Notebook: nanobody designs against an antibiotic biosynthesis monooxygenase from Actinomycetota

The target was an antibiotic biosynthesis monooxygenase from Actinomycetota, possibly one domain of a longer protein.

Target sequence: MSKIAVLAKLTTVDGKRDDAVSAFAPMFDHVRANEAGTLVYALHKDQNDANVLWFYELYDGQDSLTAHSGSDTMKSLQLKGLLAGRPELTMLDPAAAKGLDF

The binder was a nanobody, numbered sequentially along the chain shown.

Starting design: QVQLQESGGGLVQAGGSLRLSCAAAGRTIEIIFAGWFRQAPGKEREFVGTMFWYGKLTYYADSVKGRFIISRDNAKNTVYLQMNSLKPEDTAVYYCAALFFDFFDFFPKLYWGQGTQVTVSS

Folding the sequences together gives this model.
């Protein structure tokens, strides 16, 4: 059905960005093993702001986004003390791509 | 803990309408999306429709497009599902789900209601 994209900006506590990347490792393991409907799950370090990470995420539909958001792995992530604020989430309708199927 | 409470279910004749409500109680700060899922006897839970709070985007399952309408009341932290032209195939327990930040968390969590029964008689 309709694919859903998410762009997320995470701001980390000063000096904690690499720890935050490491804290997401169980989520990447879970996505790789169990979430066929999570088509892209990609974490990037911002080159200009040492406290900023970017996720690009692509889901094959709402059911897959809901399953990802509600997974036990997501609930158990050890993020305490690593984030300086709430992620800024931007929900996007895919329009065109090279390298992705949409 | 945060609770989602559905209401508005019941028995209705085919062709009729019902409006479901889902209200959030507790310490909620920002809702990302909210929506409706349903589970008929002997079937897996399936997506019905969702609304993203700030983007005004709505998504519906093909089986309900044009018949069901999601809306919200921000002052009440409530999402609604208007179900029109109901069919016996719409008979199910309807669950509200919402992804939001609670007061003490920097990472959002998905919450589920307990469900409300909708029965559509032929």
């Amino acid at each position: 059905m309709s694919k859903i994209a998410v762009l997320a900006k995470l701001t980390t506590v000063d000096g904690k960005r690499d720890d935050a990347v490491s804290a997401f490792a169980p989520m990447f393991d879970h996505v790789r093993a169990n979430e066929a409907g999570t088509l892209v799950y990609a974490l990037h370090k911002d080159q200009n702001d040492a406290n900023v990470l970017w996720f690009y995420e692509l889901y094959d539909g709402q059911d897959s986004l809901t399953a990802h958001s509600g997974s036990d792995t997501m609930k158990s992530l050890q993020l305490k003390g690593l984030l300086a604020g709430r992620p800024e989430l931007t929900m996007l309708d895919p329009a065109a791509a090279k390298g992705l199927d949409f | 803990q945060v609770q989602l409470q559905e209401s508005g279910g019941g028995l209705v004749q085919a062709g009729g309408s019902l409006r479901l409500s889902c209200a959030a109680a507790g310490r909620t700060i920002e809702i990302i999306f909210a929506g409706w899922f349903r589970q008929a006897p002997g079937k897996e839970r399936e997506f019905v429709g969702t609304m993203f709070w700030y983007g005004k985007l709505t998504y519906y399952a093909d089986s309900v497009k044009g018949r069901f309408i999601i809306s919200r009341d921000n002052a009440k932290n409530t999402v609604y599902l208007q179900m029109n032209s109901l069919k016996p195939e719409d008979t199910a327990v309807y669950y509200c789900a919402a992804l939001f930040f609670d007061f003490f968390d920097f990472f959002p969590k998905l919450y589920w209601g307990q469900g409300t029964q909708v029965t559509v008689s032929s």

Every structure and every effect described here was computed, by predicting the complex and judging its binding interface; none was measured.

The first design carried three substitutions: tyrosine in place of Phe33 in CDR1, methionine in place of Phe52 in CDR2, and glutamic acid in place of Phe107 in CDR3. In the starting design, Phe33 lay against the target's Leu65, Phe52 covered Leu65 and Met91, and Phe107 sat among Phe24, Met74, Leu79 and Pro87. The binder with these three substitutions was predicted to underperform the incumbent by a wide margin. The model no longer settled on a reliable placement, so there were no new contacts to read, and the loss could not be assigned to any one change. The starting design remained the incumbent.

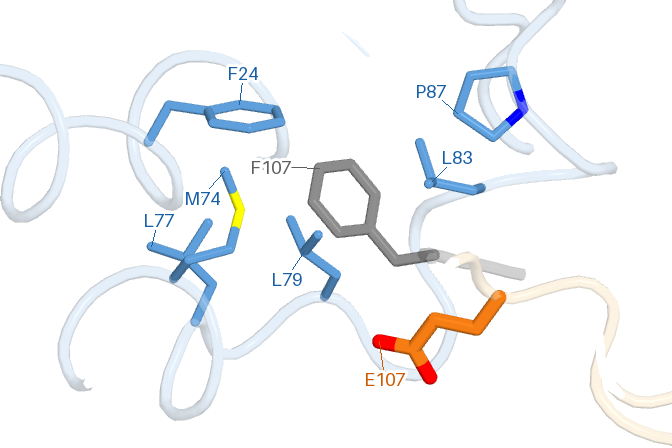
Close-up of glutamic acid (orange) in place of the binder's Phe107 (gray), laid onto the earlier design's pose, with the target's Phe24, Met74, Leu77, Leu79, Leu83 and Pro87 in blue. Here and below, any dashes link polar atoms that lie close in one sampled model; the text counts only contacts that most of the models share.

The next design again put methionine in place of Phe52, now with tryptophan in place of Asp102 and tyrosine in place of Asp105, both in CDR3. Phe52 touched the target's Leu65 and Met91, while the two aspartates made only marginal contact with Arg86. For this triple variant, the interface with the target was predicted to bind far worse. Again no dependable pose emerged. Replacing both aspartates removed two negative charges from the neighborhood of a positive arginine, which may have hurt, but the methionine came along and the effects could not be separated. Nothing was carried forward.

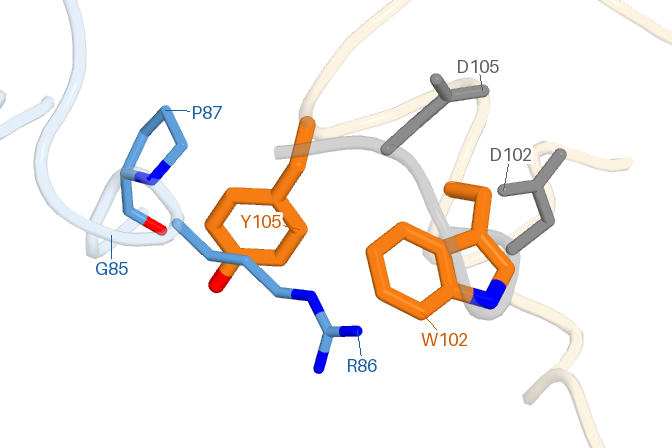
Close-up of tryptophan in place of Asp102 and tyrosine in place of Asp105, laid onto the earlier design's pose, with the target's Gly85, Arg86 and Pro87.

Another design combined tyrosine in place of Phe33, asparagine in place of Asp102 and glutamine in place of Phe106. Phe33 rested on the target's Leu65, Asp102 lay at the edge of Arg86, and Phe106, in CDR3, was in contact with Leu83, Ala84, Gly85 and Arg86. The complex between the target and this variant was expected to bind much less tightly than the incumbent. Its placement was unreliable too, leaving no contacts that could show which substitution mattered. The starting design stayed in place.

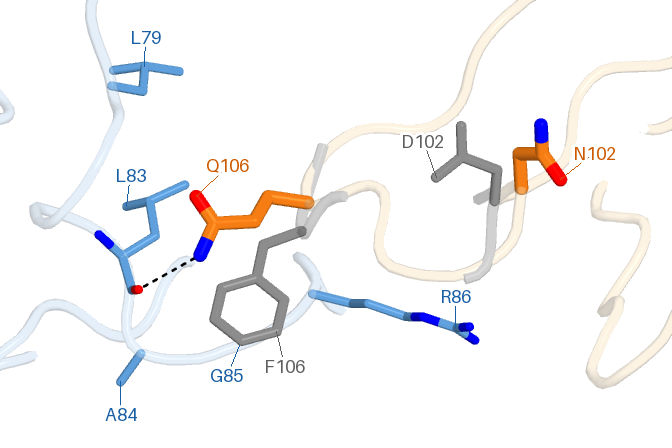
Close-up of glutamine in place of Phe106 and asparagine in place of Asp102, with the target's Leu79, Leu83, Ala84, Gly85 and Arg86.

Glycine in place of Lys56, glutamic acid in place of Phe106 and proline in place of Phe107 came next. Lys56, in CDR2, had no lasting contact with the target. The two phenylalanines did: Phe106 with Leu83 through Arg86, and Phe107 with Phe24, Met74, Leu79 and Pro87. Status of the triple substitution: predicted affinity strongly diminished versus the incumbent. The pose was lost. Removing two neighboring aromatic rings from a largely nonpolar surface is a plausible cause, though the separate contributions stayed unknown. The incumbent was unchanged.

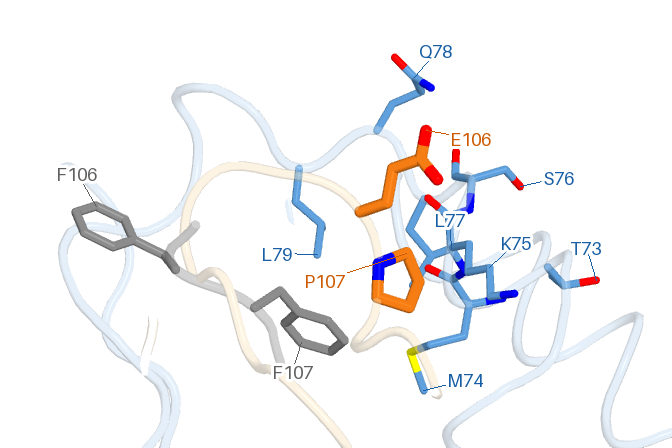
Close-up of proline in place of Phe107 and glutamic acid in place of Phe106, laid onto the earlier design's pose, with the target's Thr73, Met74, Lys75, Ser76, Leu77, Gln78 and Leu79.

A single substitution followed: isoleucine in place of Phe101 in CDR3. The phenylalanine lay against the target's Arg86 and Pro87. Target affinity of this variant versus the incumbent was predicted to be far lower. The model gave no trustworthy arrangement of the complex. Because nothing else had changed, the loss belonged to this position. Isoleucine is nonpolar but has no aromatic ring, and a flat ring probably suits the arginine and proline better. Phe101 was kept.

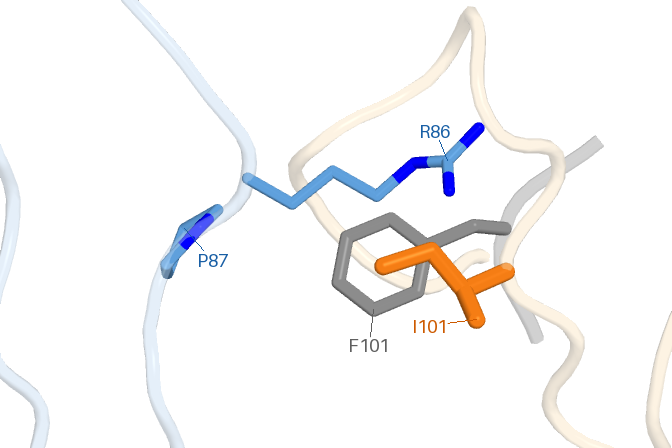
Close-up of isoleucine in place of Phe101, laid onto the earlier design's pose, with the target's Arg86 and Pro87.

Another lone substitution placed tyrosine where Ile32 had been, in CDR1. Ile32 was in contact with the target's Leu89. The tyrosine variant showed much poorer predicted binding. Here also the predicted placement could not be relied on. A larger side chain with a polar hydroxyl may have been hard to accommodate where a compact nonpolar one had met a leucine. Ile32 was retained.

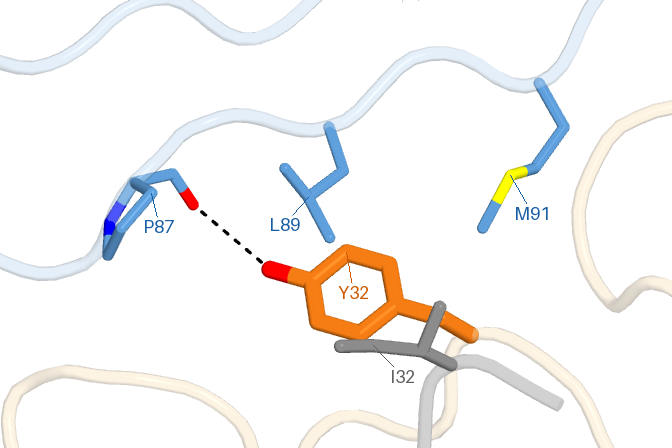
Close-up of tyrosine in place of Ile32, with the target's Pro87, Leu89 and Met91.

The following design had leucine in place of Tyr59 in CDR2, methionine in place of Leu99 in CDR3, and asparagine in place of Asp102. Tyr59 touched the target's Ser2 and Ile4 and hydrogen-bonded to Asp93; Leu99 met Ser69; Asp102 was still marginal to Arg86. The binder with these substitutions was predicted to underperform the incumbent, though not as drastically as the designs before it. Leu59 kept Ile4 but lost Ser2 and the bond to Asp93, while positions 99 and 102 touched the same residues as before. Leucine cannot hydrogen-bond through its side chain, which probably contributed, but the three changes were not separated. None was adopted.

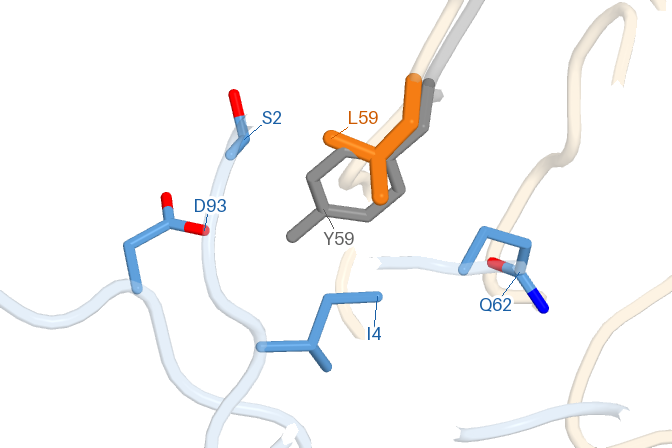
Close-up of leucine in place of Tyr59, with the target's Ser2, Ile4, Gln62 and Asp93.

Position 107 was then changed alone, with lysine in place of the phenylalanine that touched the target's Phe24, Met74, Leu79 and Pro87. For the lysine variant, the interface with the target was predicted to bind better. Lys107 hydrogen-bonded to the backbone of Lys75 and Leu77 and lay along Leu77 and Leu79. Elsewhere, Glu30 came up against Arg86, while Phe106 gave up Ala84 and Arg86. Lysine's long, flexible chain probably let it keep some nonpolar contact while its charged end met polar backbone. This design became the incumbent, carrying Lys107 forward.

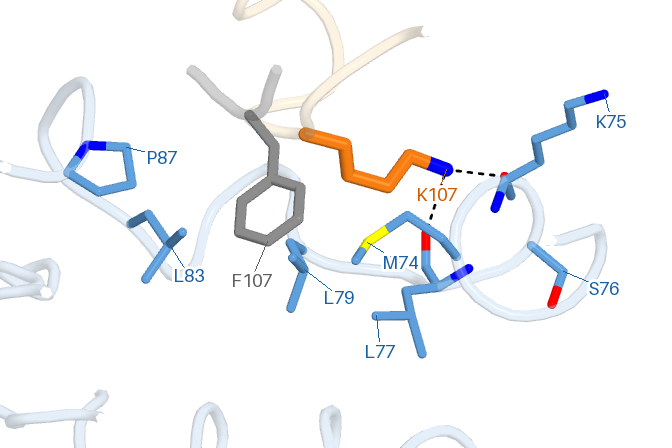
Close-up of lysine in place of Phe107, with the target's Met74, Lys75, Ser76, Leu77, Leu79, Leu83 and Pro87.

On that background came serine in place of Glu30 in CDR1, tryptophan in place of Phe101 and phenylalanine in place of Pro108 in CDR3. Glu30 formed a salt bridge with the target's Arg86, Phe101 lay on Gly85, Arg86 and Pro87, and Pro108 touched Met74. The complex between the target and this variant was expected to bind more tightly than the incumbent. Ser30 had little contact with Arg86, but Trp101 added Leu83, and Phe108 added Pro87 and Leu89. Phe104 also gained a backbone hydrogen bond to Lys80. The extra aromatic surface may have outweighed the lost salt bridge, although no single substitution could be credited. All three were carried forward.

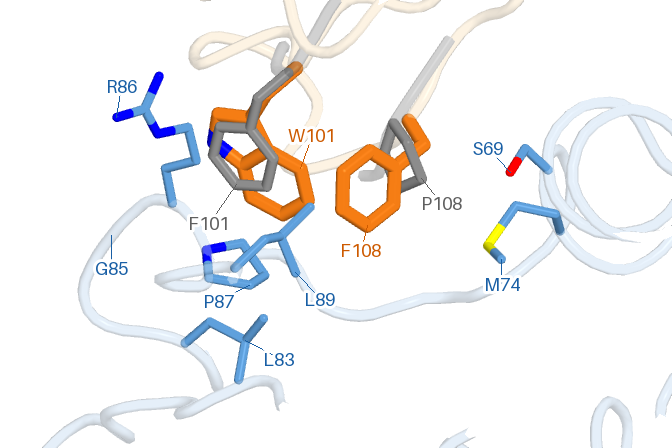
Close-up of tryptophan in place of Phe101 and phenylalanine in place of Pro108, with the target's Ser69, Met74, Leu83, Gly85, Arg86, Pro87 and Leu89.

The next design had asparagine in place of Tyr54 and glycine in place of Leu57, both in CDR2, with phenylalanine in place of Leu110 in CDR3. Tyr54 lay on the target's Arg86 and hydrogen-bonded to it, Leu57 touched Met91, and Leu110 met Thr66 and Gly70. Status of this triple substitution: predicted affinity diminished versus the incumbent. Asn54 hydrogen-bonded to the backbone of Leu89 instead, Gly57 had no steady contact, and Phe110 added Ser69. Phe47 lost its backbone hydrogen bond to Asp63. Losing the tyrosine ring from Arg86 was a possible cause, but not an isolated one. The incumbent stood.

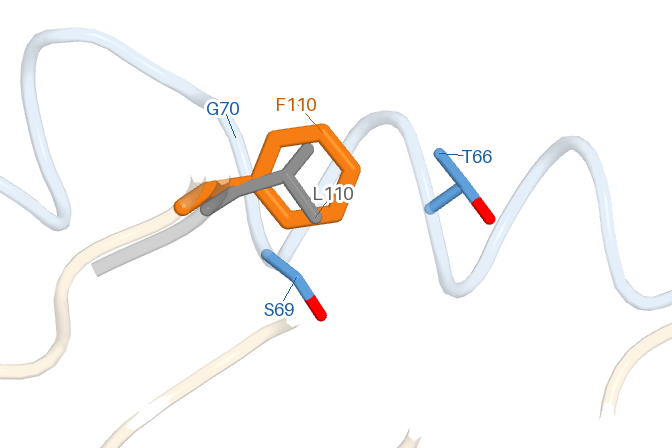
Close-up of phenylalanine in place of Leu110, with the target's Thr66, Ser69 and Gly70.

Leucine in place of Phe108 was then tested by itself. The phenylalanine was in contact with the target's Met74, Pro87 and Leu89. Target affinity of the leucine variant versus the incumbent was predicted to be far lower. Leu108 held on to Met74 only, and Trp112 lost its contact with Thr66. Leucine is nonpolar too, so the smaller reach of a side chain without a ring was the likelier problem. Phe108 was kept.

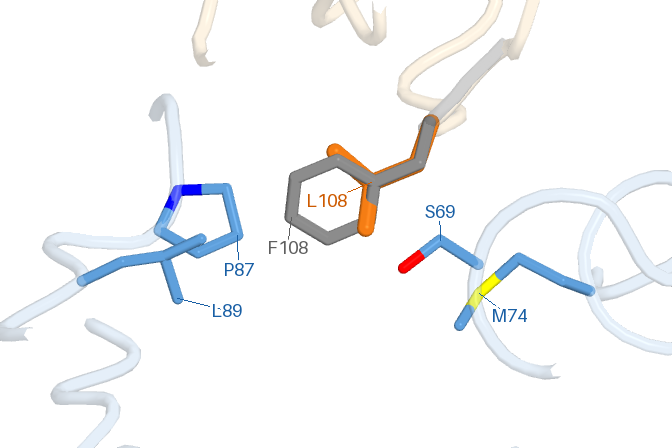
Close-up of leucine in place of Phe108, with the target's Ser69, Met74, Pro87 and Leu89.

Asparagine in place of Tyr54 and phenylalanine in place of Leu110 returned, this time with asparagine in place of Gly55 in CDR2. Tyr54 still held the target's Arg86, Gly55 had no steady contact, and Leu110 touched Thr66 and Gly70. This variant showed poorer predicted binding. Asn54 was left at the margin of Leu89, Asn55 only grazed Thr90 and Met91, and Phe110 again added Ser69. The two substitutions shared with the earlier triple were thus present in two weaker designs, which cast some suspicion on them without separating one from the other. No change was made to the incumbent.

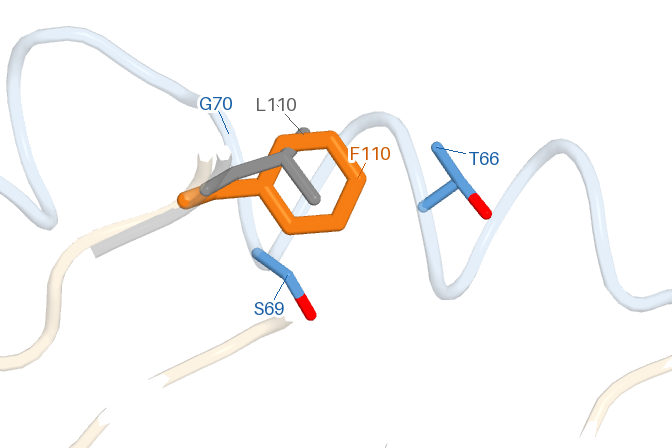
Close-up of phenylalanine in place of Leu110, with the target's Thr66, Ser69 and Gly70.

Next, asparagine in place of Gly55 and glycine in place of Leu57 were joined by tyrosine in place of Phe33. Phe33 now touched the target's Thr66, Gly55 made no steady contact, and Leu57 lay on Met91. The binder with these substitutions was predicted to outbind the incumbent. Tyr33 met Leu65 and Ser69 and hydrogen-bonded to Ser69; Asn55 touched Thr90 and hydrogen-bonded to the backbone of Met91; Gly57 kept only slight contact with Met91. Phe52 added Val6 and Leu89, and Tyr54 exchanged its hydrogen bond to Arg86 for one to Glu88. The new polar contacts probably helped, though the three changes arrived together. All were carried forward.

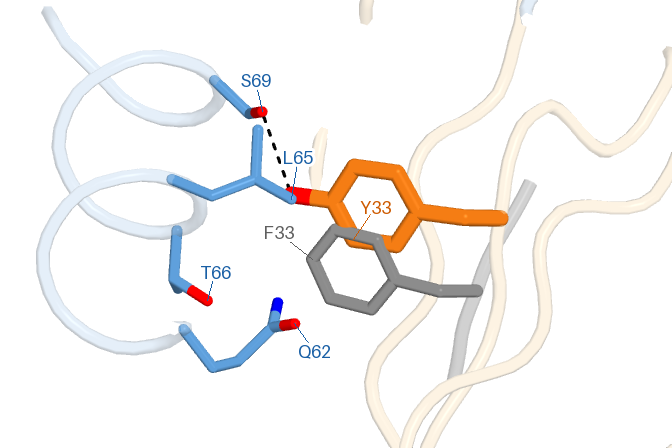
Close-up of tyrosine in place of Phe33, with the target's Gln62, Leu65, Thr66 and Ser69.

Three neighbors in CDR2 were changed next: tyrosine in place of Phe52, lysine in place of Tyr54 and lysine in place of Asn55. Phe52 covered the target's Val6, Leu65, Leu89 and Met91; Tyr54 lay on Glu88 and Leu89 and hydrogen-bonded to Glu88; Asn55 had its contacts with Thr90 and the Met91 backbone. For this variant, the interface with the target was predicted to bind far worse. Tyr52 kept only Met91 of its nonpolar partners while hydrogen-bonding to Gln62, Lys54 made marginal contact, and Lys55 lost the backbone bond. The shrinking of nonpolar contact around position 52 was a likely factor among several. All three were dropped.

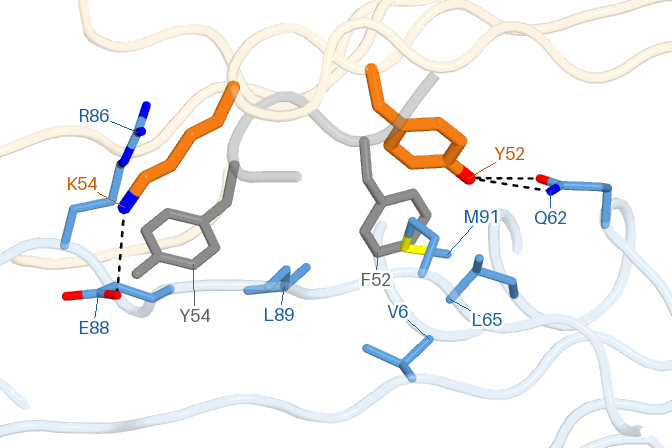
Close-up of tyrosine in place of Phe52 and lysine in place of Tyr54, with the target's Val6, Gln62, Leu65, Arg86, Glu88, Leu89 and Met91.

The next design had serine in place of Gly57, arginine in place of Tyr59 and asparagine in place of Phe106. Gly57 was marginal to the target's Met91. Tyr59 touched Met1, Ser2, Ile4, Gln62 and Met91 and hydrogen-bonded to the backbone of Ser2, and Phe106 lay on Leu79, Lys80 and Leu83. The complex between the target and this variant was expected to bind much less tightly than the incumbent. Ser57 gained a hydrogen bond to the Met91 backbone and Arg59 bonded to Ser2, but Arg59 touched fewer residues and Asn106 kept only Lys80. New polar contacts probably did not repay the lost aromatic ones. The incumbent was kept.

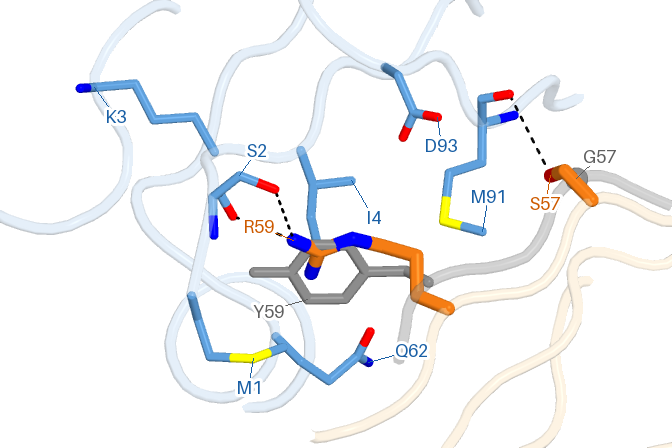
Close-up of arginine in place of Tyr59 and serine in place of Gly57, with the target's Met1, Ser2, Lys3, Ile4, Gln62, Met91 and Asp93.

Leucine in place of Ile32, alanine in place of Thr50 in CDR2 and isoleucine in place of Leu110 were then combined. Ile32 touched the target's Arg86 and Leu89, Thr50 touched Gln62, and Leu110 touched Gly70. Status of this triple substitution: predicted affinity strongly diminished versus the incumbent. Leu32 exchanged Arg86 for Pro87, Ala50 nearly lost Gln62, and Ile110 stayed on Gly70. Tyr54 also left Leu89. These modest shifts did not explain so large a drop. None of the three was adopted.

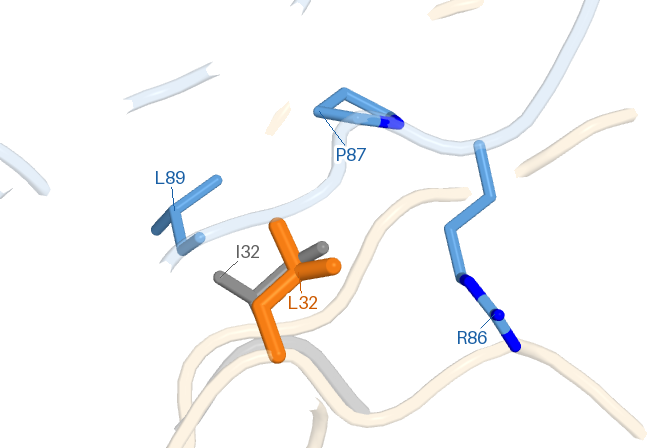
Close-up of leucine in place of Ile32, with the target's Arg86, Pro87 and Leu89.

Glutamine was next tried alone in place of Phe106, which lay on the target's Leu79, Lys80 and Leu83. Target affinity of this variant versus the incumbent was predicted to be similar. Gln106 kept Lys80 and hydrogen-bonded to the backbone of Gly81 and Leu83, which may have offset the lost nonpolar contact. Trp101 lost its bond to the Gly85 backbone and Phe104 its backbone bond to Lys80, so neither seemed indispensable here. With no gain predicted, Phe106 was kept.

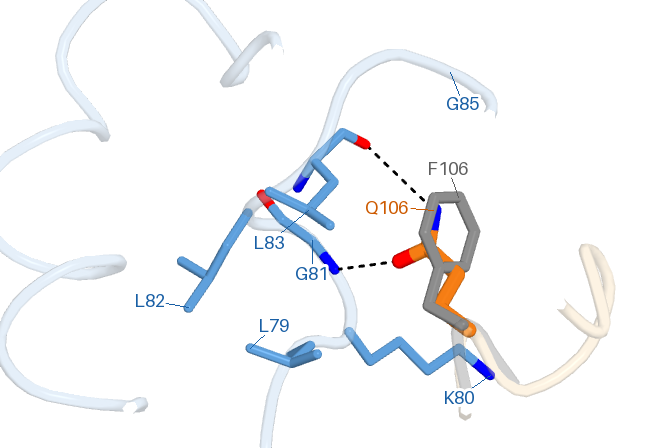
Close-up of glutamine in place of Phe106, with the target's Leu79, Lys80, Gly81, Leu82, Leu83 and Gly85.

Tryptophan in place of Phe108 was also tested alone. The phenylalanine touched the target's Met74 and Pro87. The tryptophan variant showed essentially unchanged predicted binding. Trp108 kept both contacts and added Leu10, Phe24 and Leu79, while Trp101 lost Leu79. That exchange may have canceled part of the benefit of the larger ring. Phe108 was kept.

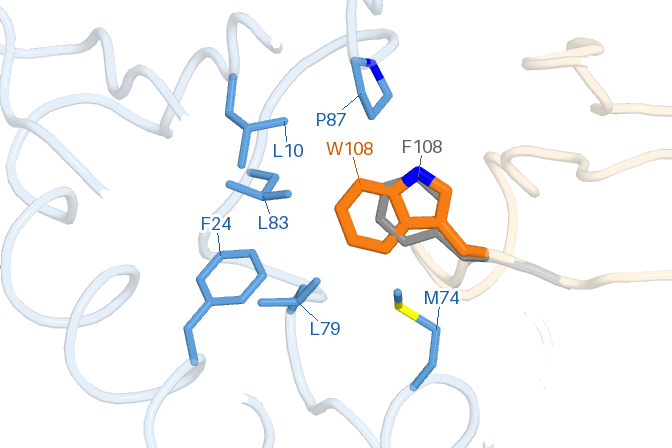
Close-up of tryptophan in place of Phe108, with the target's Leu10, Phe24, Met74, Leu79, Leu83 and Pro87.

The best design overall was therefore the one that brought in Tyr33, Asn55 and Gly57, on top of Ser30, Trp101, Lys107 and Phe108. It was predicted to bind far better than the starting design.

Best design: QVQLQESGGGLVQAGGSLRLSCAAAGRTISIIYAGWFRQAPGKEREFVGTMFWYNKGTYYADSVKGRFIISRDNAKNTVYLQMNSLKPEDTAVYYCAALFWDFFDFKFKLYWGQGTQVTVSS

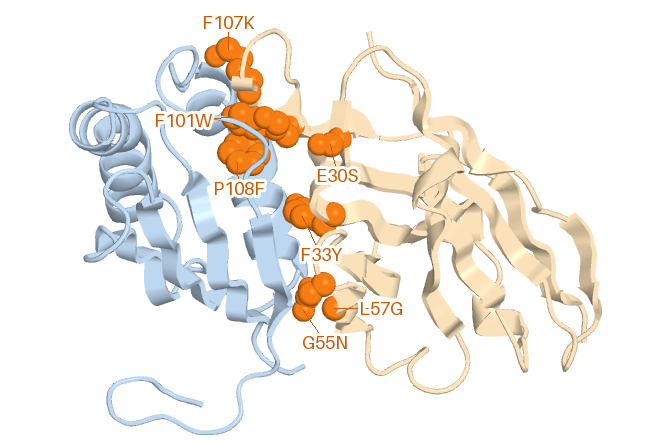
The whole final complex, target pale blue and binder pale orange, with the side chains that differ from the start as orange spheres.

What the predictions favor against this target is a broad, mostly aromatic surface with polar groups at a few chosen points. In CDR3, position 101 favors an aromatic ring over the target's Arg86 and Pro87: isoleucine alone was costly, and tryptophan was present in a design that improved. Position 108 favors phenylalanine or tryptophan near Met74 and Pro87, and leucine is best avoided. Position 107 favors lysine, which can reach the backbone of Lys75 and Leu77. Position 106 tolerates phenylalanine or glutamine on the current background; glutamic acid and asparagine appeared only in weaker combinations.

In CDR1, Ile32 is best left alone, since tyrosine was clearly unfavorable and leucine appeared in a poor combination. Tyr33 can bond to Ser69, but it also appeared in two early failures, so its value may depend on its surroundings. The salt bridge from Glu30 to Arg86 was not essential in the combination that removed it.

In CDR2, the predictions favor keeping Phe52 on the nonpolar patch around Leu65, Leu89 and Met91, and Tyr54 and Tyr59 as broad contacts that can also hydrogen-bond. Every replacement tried at these three positions sat in a weaker design, always with other changes. Asn55 and Gly57 belong to the best design but also appeared separately in weaker ones, so their benefit is unproven. The safest course is to keep the aromatic contacts, add polar groups where they can meet exposed backbone, and test uncertain substitutions singly.